Sequence changes in an antibody Fv against a polymerase nucleotidyl transferase domain-containing protein

The target is a polymerase nucleotidyl transferase domain-containing protein from the TACK group.

Target sequence: MSSQEIETIAKKLVDKFRLYGIVLFGSRARGDYKPWSDYDLLIVGDFQEPYLKRLDKVFEALKDTSLPVEPHPYTLGEALEMLKKGNPLIVAALSEGIELYITPEFELLKNTYMDLVKRGLKRTKISVIVPSEEQQ

Starting Fv, numbered sequentially along each chain: VH: EVQLVQSGAEVKKPGSSVKVSCKASGYTFSKYDMSWVRQAPGQGLEWMGEILPTLDLTYYAQKFQGRVTITADESTSTAYMELSSLRSEDTAVYYCARHDYDPLGAILYWGQGTLVTVSS VL: NFMLTQPHSVSESPGKTVTISCTRSSGSIVLYSAQWYQQRPGSAPTTVIYRDDERPSGVPDRFSGSIDSSSNSASLTISGLKTEDEADYYCQSVESRKRIIVFGGGTKLTVL

Co-folded model of the target and the binder:
């Protein structure tokens, strides 16, 4: 069982970064994983550097872990923009993810997701259908 | 060097309000969260709330919700805590307290404290 | 919200070792970490341990912190006790979903 190991990973991340949320998603969250499946983590925080540099810092923070982690580090603004565009990763995390670490700032992202669902956001097997923008 | 310098002691009557200031120096004021913590005579530390200047958000302990207002003025690098409808049990030393940049609740710097005495 | 429970007082002789416990009532002490503050009489608190086991600059290495996941508790250990260690000690942790900070009730350390 890896639940204590995943908690340790979350702790390592919160110790190194100013984070608003960590969500496990994908096959490990759904329960349909294979033994070699990654642990997909949405990581939302105050990142100052470009994406590849964030990945470097995240992998360094997790260098001593035994689990195959696939990190997805985004700023809150990036995650909100991705959500509004129907990005499948963010929608999967918000719809089916297991919350490992949550703050009130992350709740802004969840509230936006729930509003989009009320306005018609849907998941299909192969896509995310995004409601029309309210431009008037 | 990080410094937090608070306003001086105050004596207040029940039902009035008090506003304590905390002037910060030695760091970029808007990048770090600030808490307010009080300590009644002979008692322990009690968290009142915090301000997150980066997001312009405040959070309050439930006990103080509705009576406390925490604000900040970035132009003067000063945080404020205002407590209204004062009663005798609000007699305490009030501290401002600055968090680490990675704020899992860690406080690294404390102001000197401001004694507020509520008496008739 | 959650509570942090500390013993009301502990005492030990100079040169010996003392351990002060801090038990978290709900939510993981491992994930949310523990901090420790020292307060000498008449003074503001100072931080002696943060992120479970890290010491700020200037804190002697005879101060150490630890976490026990099975009891959901943190501990502050002070070895080689000195009379200047006589103080009140508070643990602290956070509830992140509501951004609530909680202190333990405090432990008075007496060095006999």
């Amino acid at each position: 069982m890896s639940s204590q190991e995943i908690e340790t990973i979350a702790k390592k991340l919160v110790d190194k970064f100013r984070l608003y949320g960590i969500v496990l998603f994908g096959s490990r969250a759904r329960g349909d994983y294979k033994p070699w499946s990654d642990y997909d983590l949405l990581i939302v925080g105050d990142f100052q550097e470009p994406y590849l540099k964030r990945l470097d810092k995240v992998f360094e923070a997790l260098k001593d872990t035994s689990l195959p982690v696939e990190p997805h580090p985004y700023t809150l603004g990036e995650a909100l923009e991705m959500l509004k565009k129907g990005n499948p990763l963010i929608v999967a995390a918000l719809s089916e993810g297991i919350e490992l670490y949550i703050t009130p700032e992350f709740e802004l992202l969840k509230n936006t997701y729930m509003d989009l669902v009320k306005r018609g956001l849907k998941r299909t097997k192969i896509s995310v259908i995004v409601p029309s923008e309210e431009q008037q | 060097e990080v410094q937090l310098v608070q306003s001086g002691a105050e004596v207040k009557k029940p039902g009035s309000s008090v506003k304590v200031s905390c002037k910060a120096s030695g760091y970029t004021f808007s990048k770090y969260d600030m808490s307010w913590v009080r300590q009644a005579p002979g008692q322990g530390l009690e968290w009142m709330g915090e301000i997150l200047p980066t997001l312009d958000l405040t959070y309050y302990a439930q006990k103080f919700q509705g009576r406390v207002t925490i604000t900040a003025d970035e132009s003067t690098s000063t945080a404020y805590m205002e407590l209204s409808s004062l009663r005798s049990e609000d007699t305490a030393v009030y501290y401002c307290a600055r968090h680490d940049y990675d704020p899992l609740g860690a406080i690294l710097y404390w102001g000197q404290g401001t004694l507020v005495t509520v008496s008739s | 919200n959650f509570m942090l429970t500390q013993p009301h007082s502990v005492s030990e002789s100079p040169g010996k070792t003392v351990t002060i416990s801090c038990t978290r009532s709900s939510g993981s002490i491992v994930l949310y970490s523990a901090q420790w503050y020292q307060q000498r009489p008449g003074s503001a608190p100072t931080t002696v341990i943060y992120r479970d086991d890290e010491r700020p600059s200037g804190v002697p290495d005879r101060f150490s912190g630890s976490i026990d996941s099975s009891s959901n508790s943190a501990s502050l250990t002070i070895s080689g006790l000195k009379t200047e260690d006589e103080a009140d000690y508070y643990c602290q942790s956070v509830e992140s979903r509501k951004r609530i900070i909680v202190f333990g009730g405090g432990t008075k350390l007496t060095v006999l």

All structures and binding effects described here are computed, and none is measured.

Round 1. The VH Asp33Gln variant, built from the starting design, is predicted to be a far weaker binder. Asp33 in CDR-H1 forms a salt bridge with target Arg18, whereas neutral glutamine only grazes it. VL Leu31 also loses contact with target Glu7, although VH Tyr101 gains a hydrogen bond to target Asp46. The lost charge pair probably contributes to the decline in this setting. The starting design remains the incumbent.

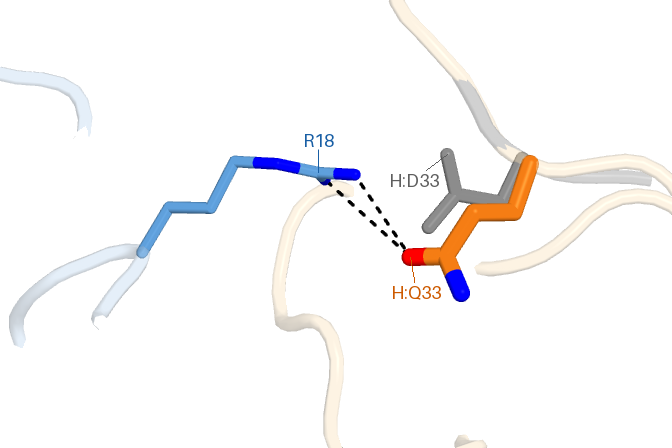
VH Asp33Gln beside target Arg18, with the old side chain in gray, the new one in orange and the target in blue. Dashes in these pictures mark polar contacts in a single prediction; the description keeps to bonds found in a majority of the models.

Round 2. Taken together, VH Pro103Gln and VL Ser28Arg, Leu31Asn and Arg97Asn strongly disfavor predicted binding. In the incumbent, VH Pro103 rests against target Arg18, VL Ser28 and Leu31 both meet target Glu7, and VL Arg97 pairs with target Glu99 and Glu107. The variant cannot be placed reliably, so its contacts are unknown and no single change can be blamed.

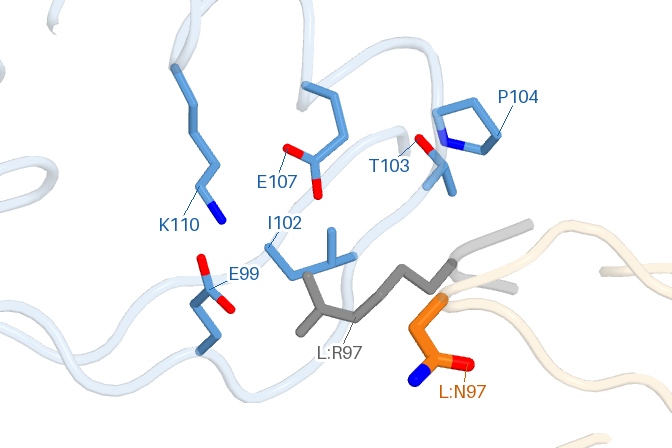
VL Arg97Asn, overlaid on the earlier pose, near target Glu99, Ile102 and Glu107.

Round 3. VL Arg97Leu probably gives a much worse binder, according to the prediction. Besides its salt bridges, this CDR-L3 arginine lies against target Ile102 and shares a backbone hydrogen bond with it. The leucine variant has no dependable bound structure. One possibility is that a branched hydrocarbon is ill suited to a site bordered by charged target residues Glu99, Glu107 and Lys110.

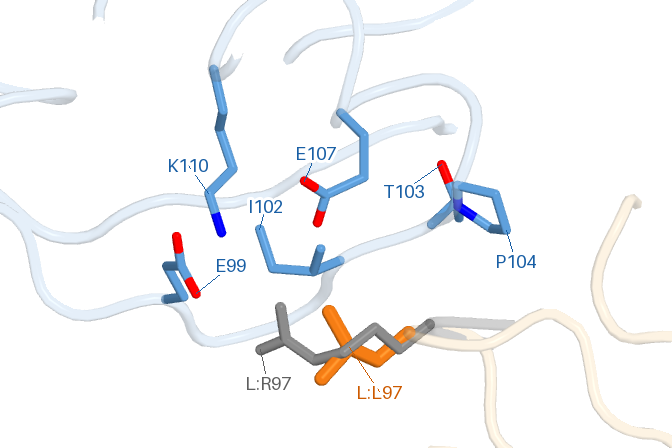
VL Arg97Leu with target Glu99, Ile102, Glu107 and Lys110.

Round 4. If VH Leu104Phe and VL Asp52Trp, Ser96Val and Arg97Lys are introduced, the computed verdict is severe impairment. Larger rings replace VH Leu104, which touches target Val14 and Tyr101, and VL Asp52, which pairs with target Lys11. VL position 96 loses its hydroxyl, while 97 stays positive. Crowding is plausible, but the modelled complex is too uncertain to show it.

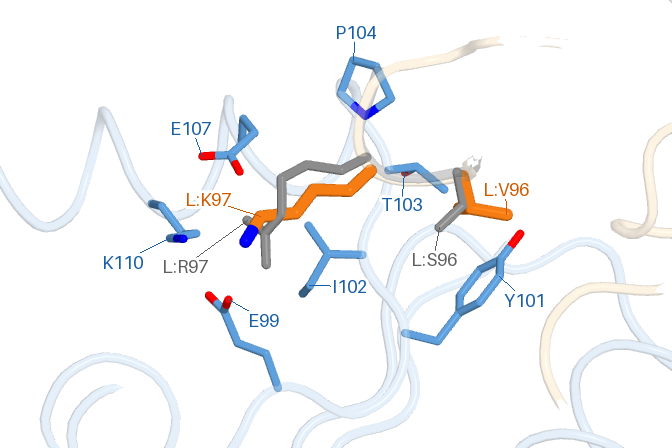
VL Arg97Lys and Ser96Val, overlaid on the earlier pose, near target Glu99, Tyr101, Ile102 and Glu107.

Round 5. A variant with VH Leu52Tyr and Tyr101Ser and VL Ser96Trp and Arg99His is modelled as far weaker than the incumbent. Both original VH residues are marginal to the interface. VL Ser96, however, sits against target Tyr101, and VL Arg99 forms a salt bridge with target Glu105. The CDR-L3 changes thus alter closer contacts, but with no trustworthy placement the cause remains open.

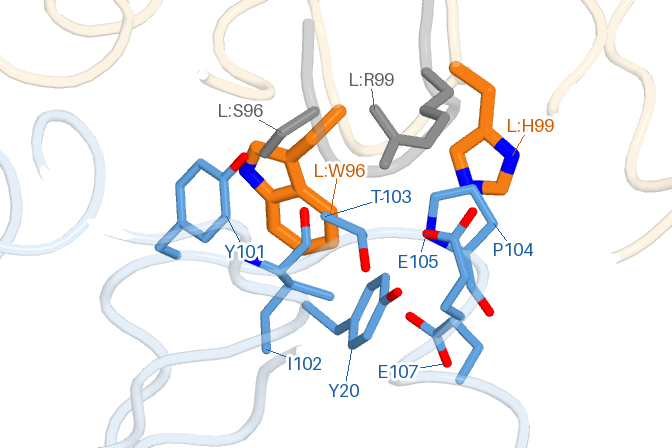
VL Ser96Trp and Arg99His, overlaid on the earlier pose, near target Tyr101, Ile102, Pro104 and Glu105.

Round 6. Taken on its own, VL Ser96Asp appears to disfavor predicted binding strongly. Serine fits against target Tyr101 and hydrogen-bonds to the backbone of target Ile102; the aspartate variant finds no reliable position. A larger, charged group may be costly so close to the target's backbone, where it would have to shed water.

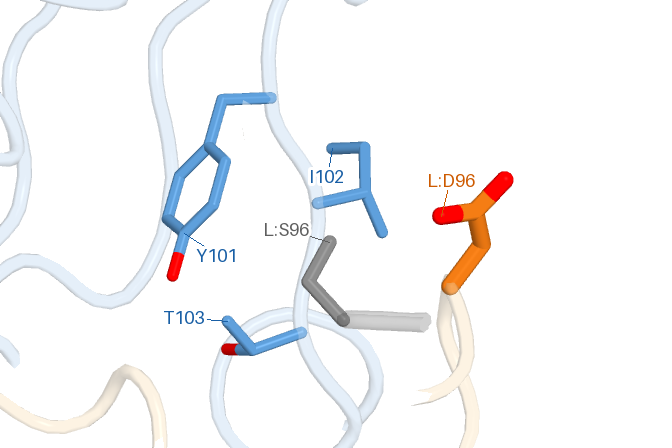
VL Ser96Asp with target Tyr101, Ile102 and Thr103.

Round 7. For VH Asp33Thr and Leu52Met with VL Arg51His and Arg97Tyr, the prediction is a much worse binder. The set removes the charged partners of target Arg18, Glu99 and Glu107, along with the arginine beside target Asp15. Poorer charge complementarity is a reasonable guess, although the new contacts are unresolved and the changes cannot be separated.

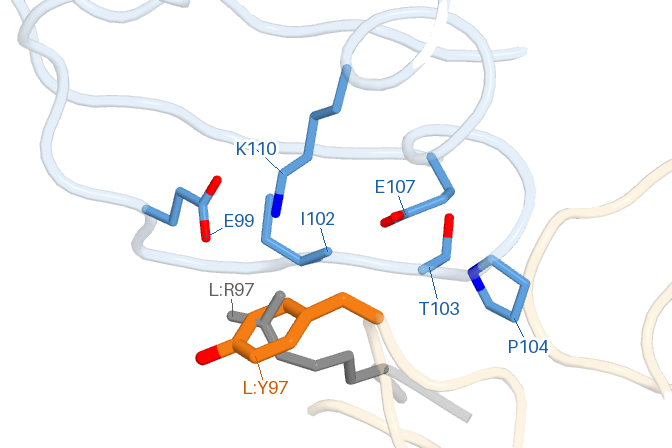
VL Arg97Tyr with target Glu99, Ile102 and Glu107.

Round 8. The VL Lys98Glu variant is expected to bind about as well as the incumbent. Both side chains at this CDR-L3 position merely brush target Pro104, which probably explains why even a charge reversal matters little. The change is not kept.

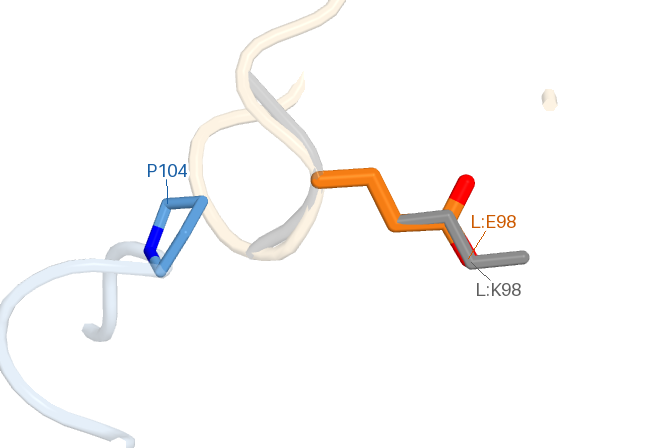
VL Lys98Glu with target Pro104.

Round 9. As a group, VH Leu52Ile and Leu104Ile and VL Ser96Gly and Arg99Lys appear neutral for computed binding. VL Gly96 loses the hydrogen bond to target Ile102, but VL Tyr32 gains one to that backbone. VH Ile104 keeps target Tyr101 and trades Val14 for Thr103, while VH Ile52 makes no lasting contact. The salt bridges from VL position 99 to target Glu105 and from VH Asp33 to target Arg18 disappear, so neither is indispensable in every setting. New packing on target Tyr20 and Lys11 may help offset these and other losses. The incumbent stands.

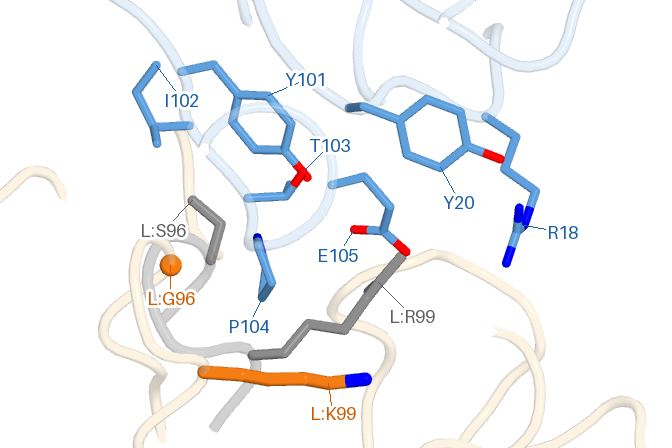
VL Ser96Gly and Arg99Lys with target Arg18, Tyr101, Ile102, Pro104 and Glu105.

Round 10. If VH Asp102Pro is introduced, the predicted verdict is improvement. The CDR-H3 aspartate touches target Phe17 and hydrogen-bonds to the backbone of target Arg18. Proline gives up that bond but lies along target Asp15, Lys16, Phe17 and Arg18, and VH Leu57 now reaches target Glu105. The ring may stiffen the loop in a well-fitting shape, and removing an acid near target Asp15 may also help. This variant becomes the incumbent.

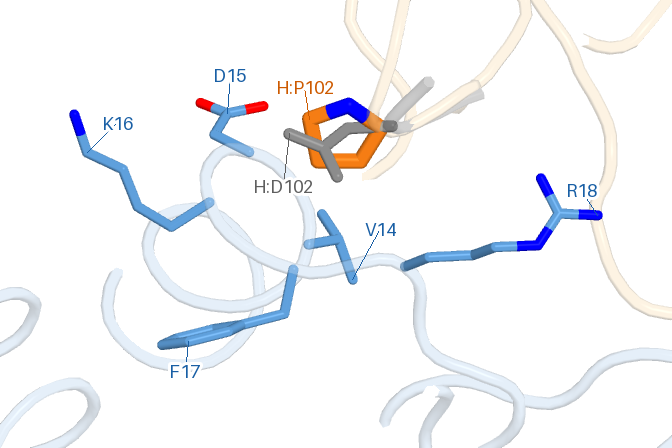
VH Asp102Pro with target residues Val14 through Arg18.

Round 11. VL Asp52Asn is probably a neutral change for modelled binding. The CDR-L2 salt bridge to target Lys11 dwindles to a glancing contact, VL Val30 and Leu31 lose their packing against target Glu7, and VL Glu54 sits near the similarly charged target Asp15. The contacts do not explain why this costs so little. The incumbent is unchanged.

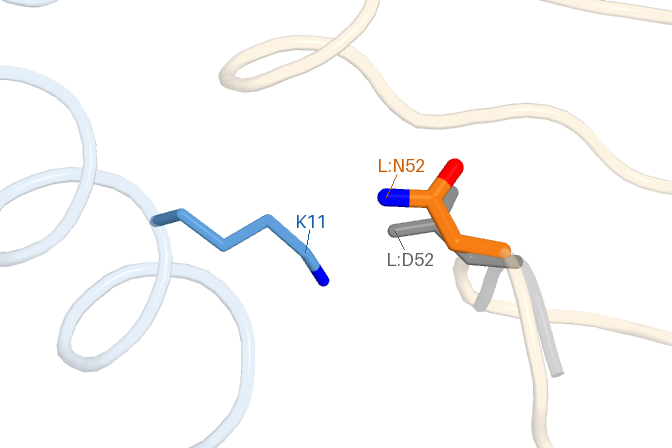
VL Asp52Asn with target Lys11.

Round 12. The VL Val30Phe variant, built from the incumbent, is predicted to be the stronger binder. Valine in CDR-L1 meets only target Glu7. Phenylalanine spans target Glu7, Thr8 and Lys11, and its backbone hydrogen-bonds to that lysine, which VL Leu31 now also touches. The broad ring probably helps by covering the nonpolar parts of side chains along one face of the helix. The change is carried forward.

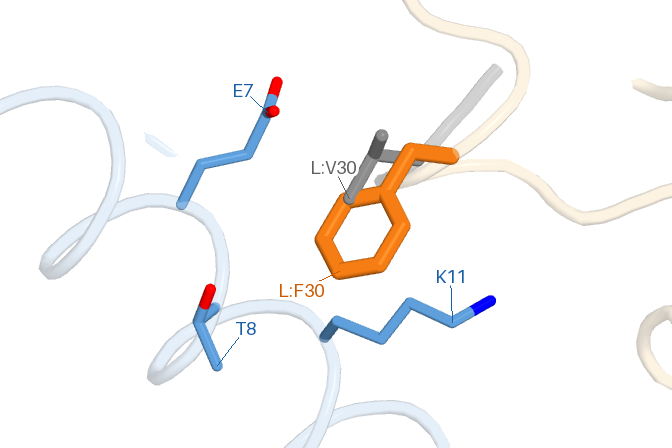
VL Val30Phe with target Glu7, Thr8 and Lys11.

Round 13. In combination, VH Leu57Tyr and Leu104Ala and VL Arg97Ala and Arg99Lys heavily disfavor computed binding. The alanines shorten side chains that reach target Val14 and Tyr101 from VH and target Glu99 and Glu107 from VL. The other changes both adjoin target Glu105. No credible bound arrangement emerges, so the loss cannot be traced to one site, and the set is dropped.

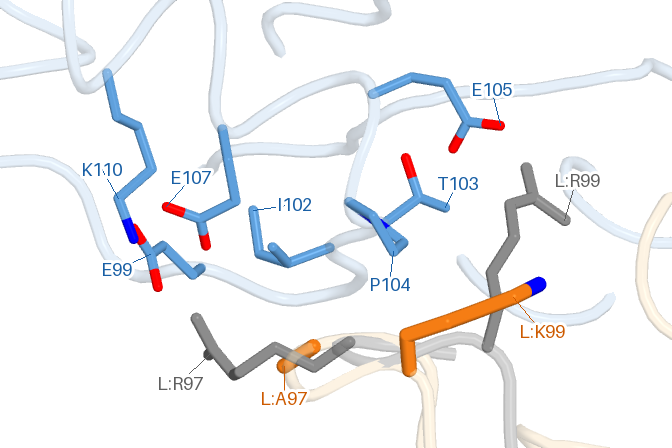
VL Arg97Ala and Arg99Lys with target Glu99, Pro104, Glu105 and Glu107.

Round 14. With VH Leu57Asp and Pro102Gln and VL Phe30Trp and Arg51Asn in place, the expected result is a large impairment. The set removes the proline lying along target Lys16 to Arg18, enlarges the ring on the helix and replaces an arginine bonded to the backbone of target Asp15. It also puts an acid where leucine touches target Glu105. Any of these could hurt, but the variant's placement is too doubtful to tell. The incumbent stays.

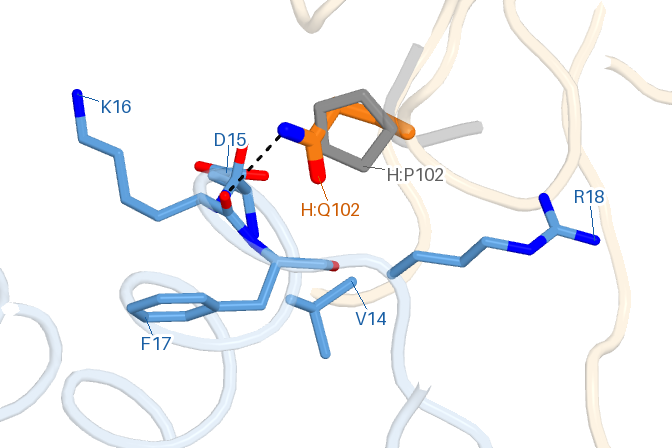
VH Pro102Gln with target residues Val14 through Arg18.

Round 15. For VH Pro103Arg with VL Tyr32Gln, Asp52Asn and Arg97Ser, the prediction is a better binder. VH position 103 exchanges contact with target Arg18 for packing on Val14 and a salt bridge to Asp15. VL Ser97 keeps the packing and backbone bond with target Ile102, while shedding both salt bridges and a possible repulsion from target Lys110. VL Gln32 largely withdraws from target Tyr101, which VL Leu31 picks up. VL Asn52 touches target Lys11 without a charge pair, and VL Phe30 and Ser33 lose their hydrogen bonds to that lysine. The new salt bridge may contribute, but the gain belongs to the set, and all four changes are kept.

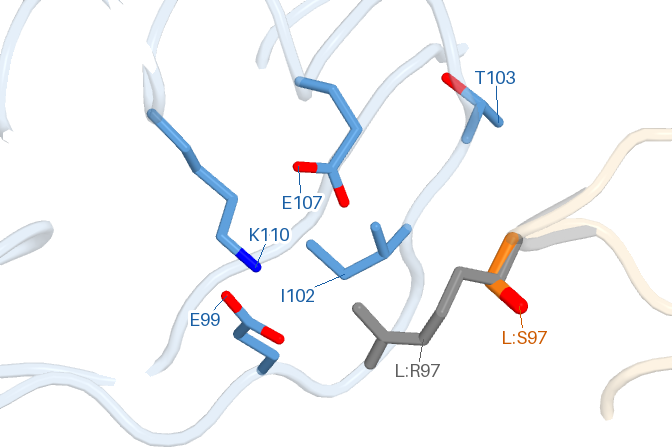
VL Arg97Ser with target Glu99, Ile102, Glu107 and Lys110.

Round 16. The VH Leu104Asp variant is computed to be neither clearly stronger nor weaker than the incumbent. The CDR-H3 leucine now rests on target Arg18 and Tyr20, whereas aspartate only skims Arg18. Other contacts shift in both directions, with VH Arg103 replacing Pro102 in packing against target Asp15. The leucine seems dispensable in this background, but the change is not adopted.

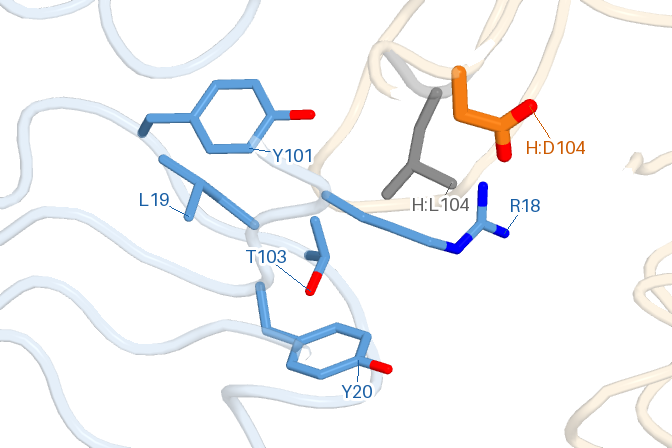
VH Leu104Asp with target Arg18, Tyr20 and Tyr101.

Round 17. Taken on its own, VH Leu57Lys appears neutral for predicted binding. Leucine at this CDR-H2 position scarcely reaches target Glu105, and lysine does no more, forming no salt bridge despite its opposite charge. The incumbent is retained.

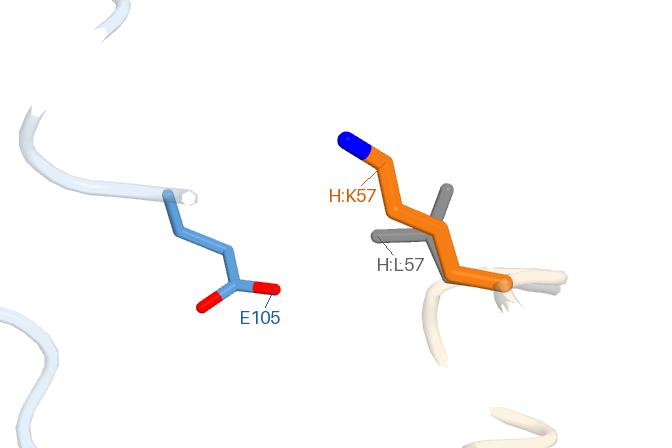
VH Leu57Lys with target Glu105.

The best design is that of round 15, which is predicted to bind far better than the start and has a confidently modelled interface. It carries VH Asp102Pro and Pro103Arg and VL Val30Phe, Tyr32Gln, Asp52Asn and Arg97Ser.

Final Fv: VH: EVQLVQSGAEVKKPGSSVKVSCKASGYTFSKYDMSWVRQAPGQGLEWMGEILPTLDLTYYAQKFQGRVTITADESTSTAYMELSSLRSEDTAVYYCARHDYPRLGAILYWGQGTLVTVSS VL: NFMLTQPHSVSESPGKTVTISCTRSSGSIFLQSAQWYQQRPGSAPTTVIYRNDERPSGVPDRFSGSIDSSSNSASLTISGLKTEDEADYYCQSVESSKRIIVFGGGTKLTVL

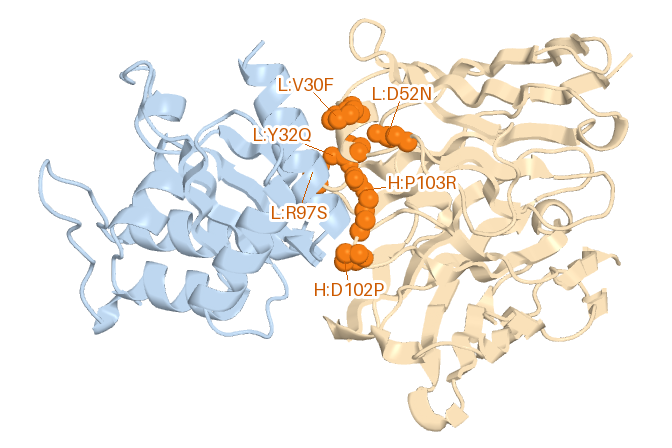
The final complex, with the target in pale blue, the binder in pale orange and side chains that differ from the start as orange spheres.

The predictions favor broad packing along the target from Glu7 to Arg18. The clearest evidence is for phenylalanine at VL 30 and proline at VH 102, each beneficial alone. VL Ser28 and Leu31 add a hydrogen bond and nonpolar contact on the helix. An acid at VH 33 suits target Arg18, and arginine at VH 103 complements target Asp15, although its benefit is not isolated.

Along target Tyr101 to Glu105, the favored design has small, polar serines at VL 96 and 97, both bonding to the backbone of target Ile102. VL Arg99 and VH Leu55 and Tyr59 surround target Glu105. VL 98, VL 52, VH 57 and, in the final background, VH 104 tolerate the single changes tried. The predictions argue most directly against glutamine at VH 33, aspartate at VL 96 and leucine at VL 97. Bulky replacements at VL 96 and 97 are also suspect, though the aromatic ones appear only alongside other changes.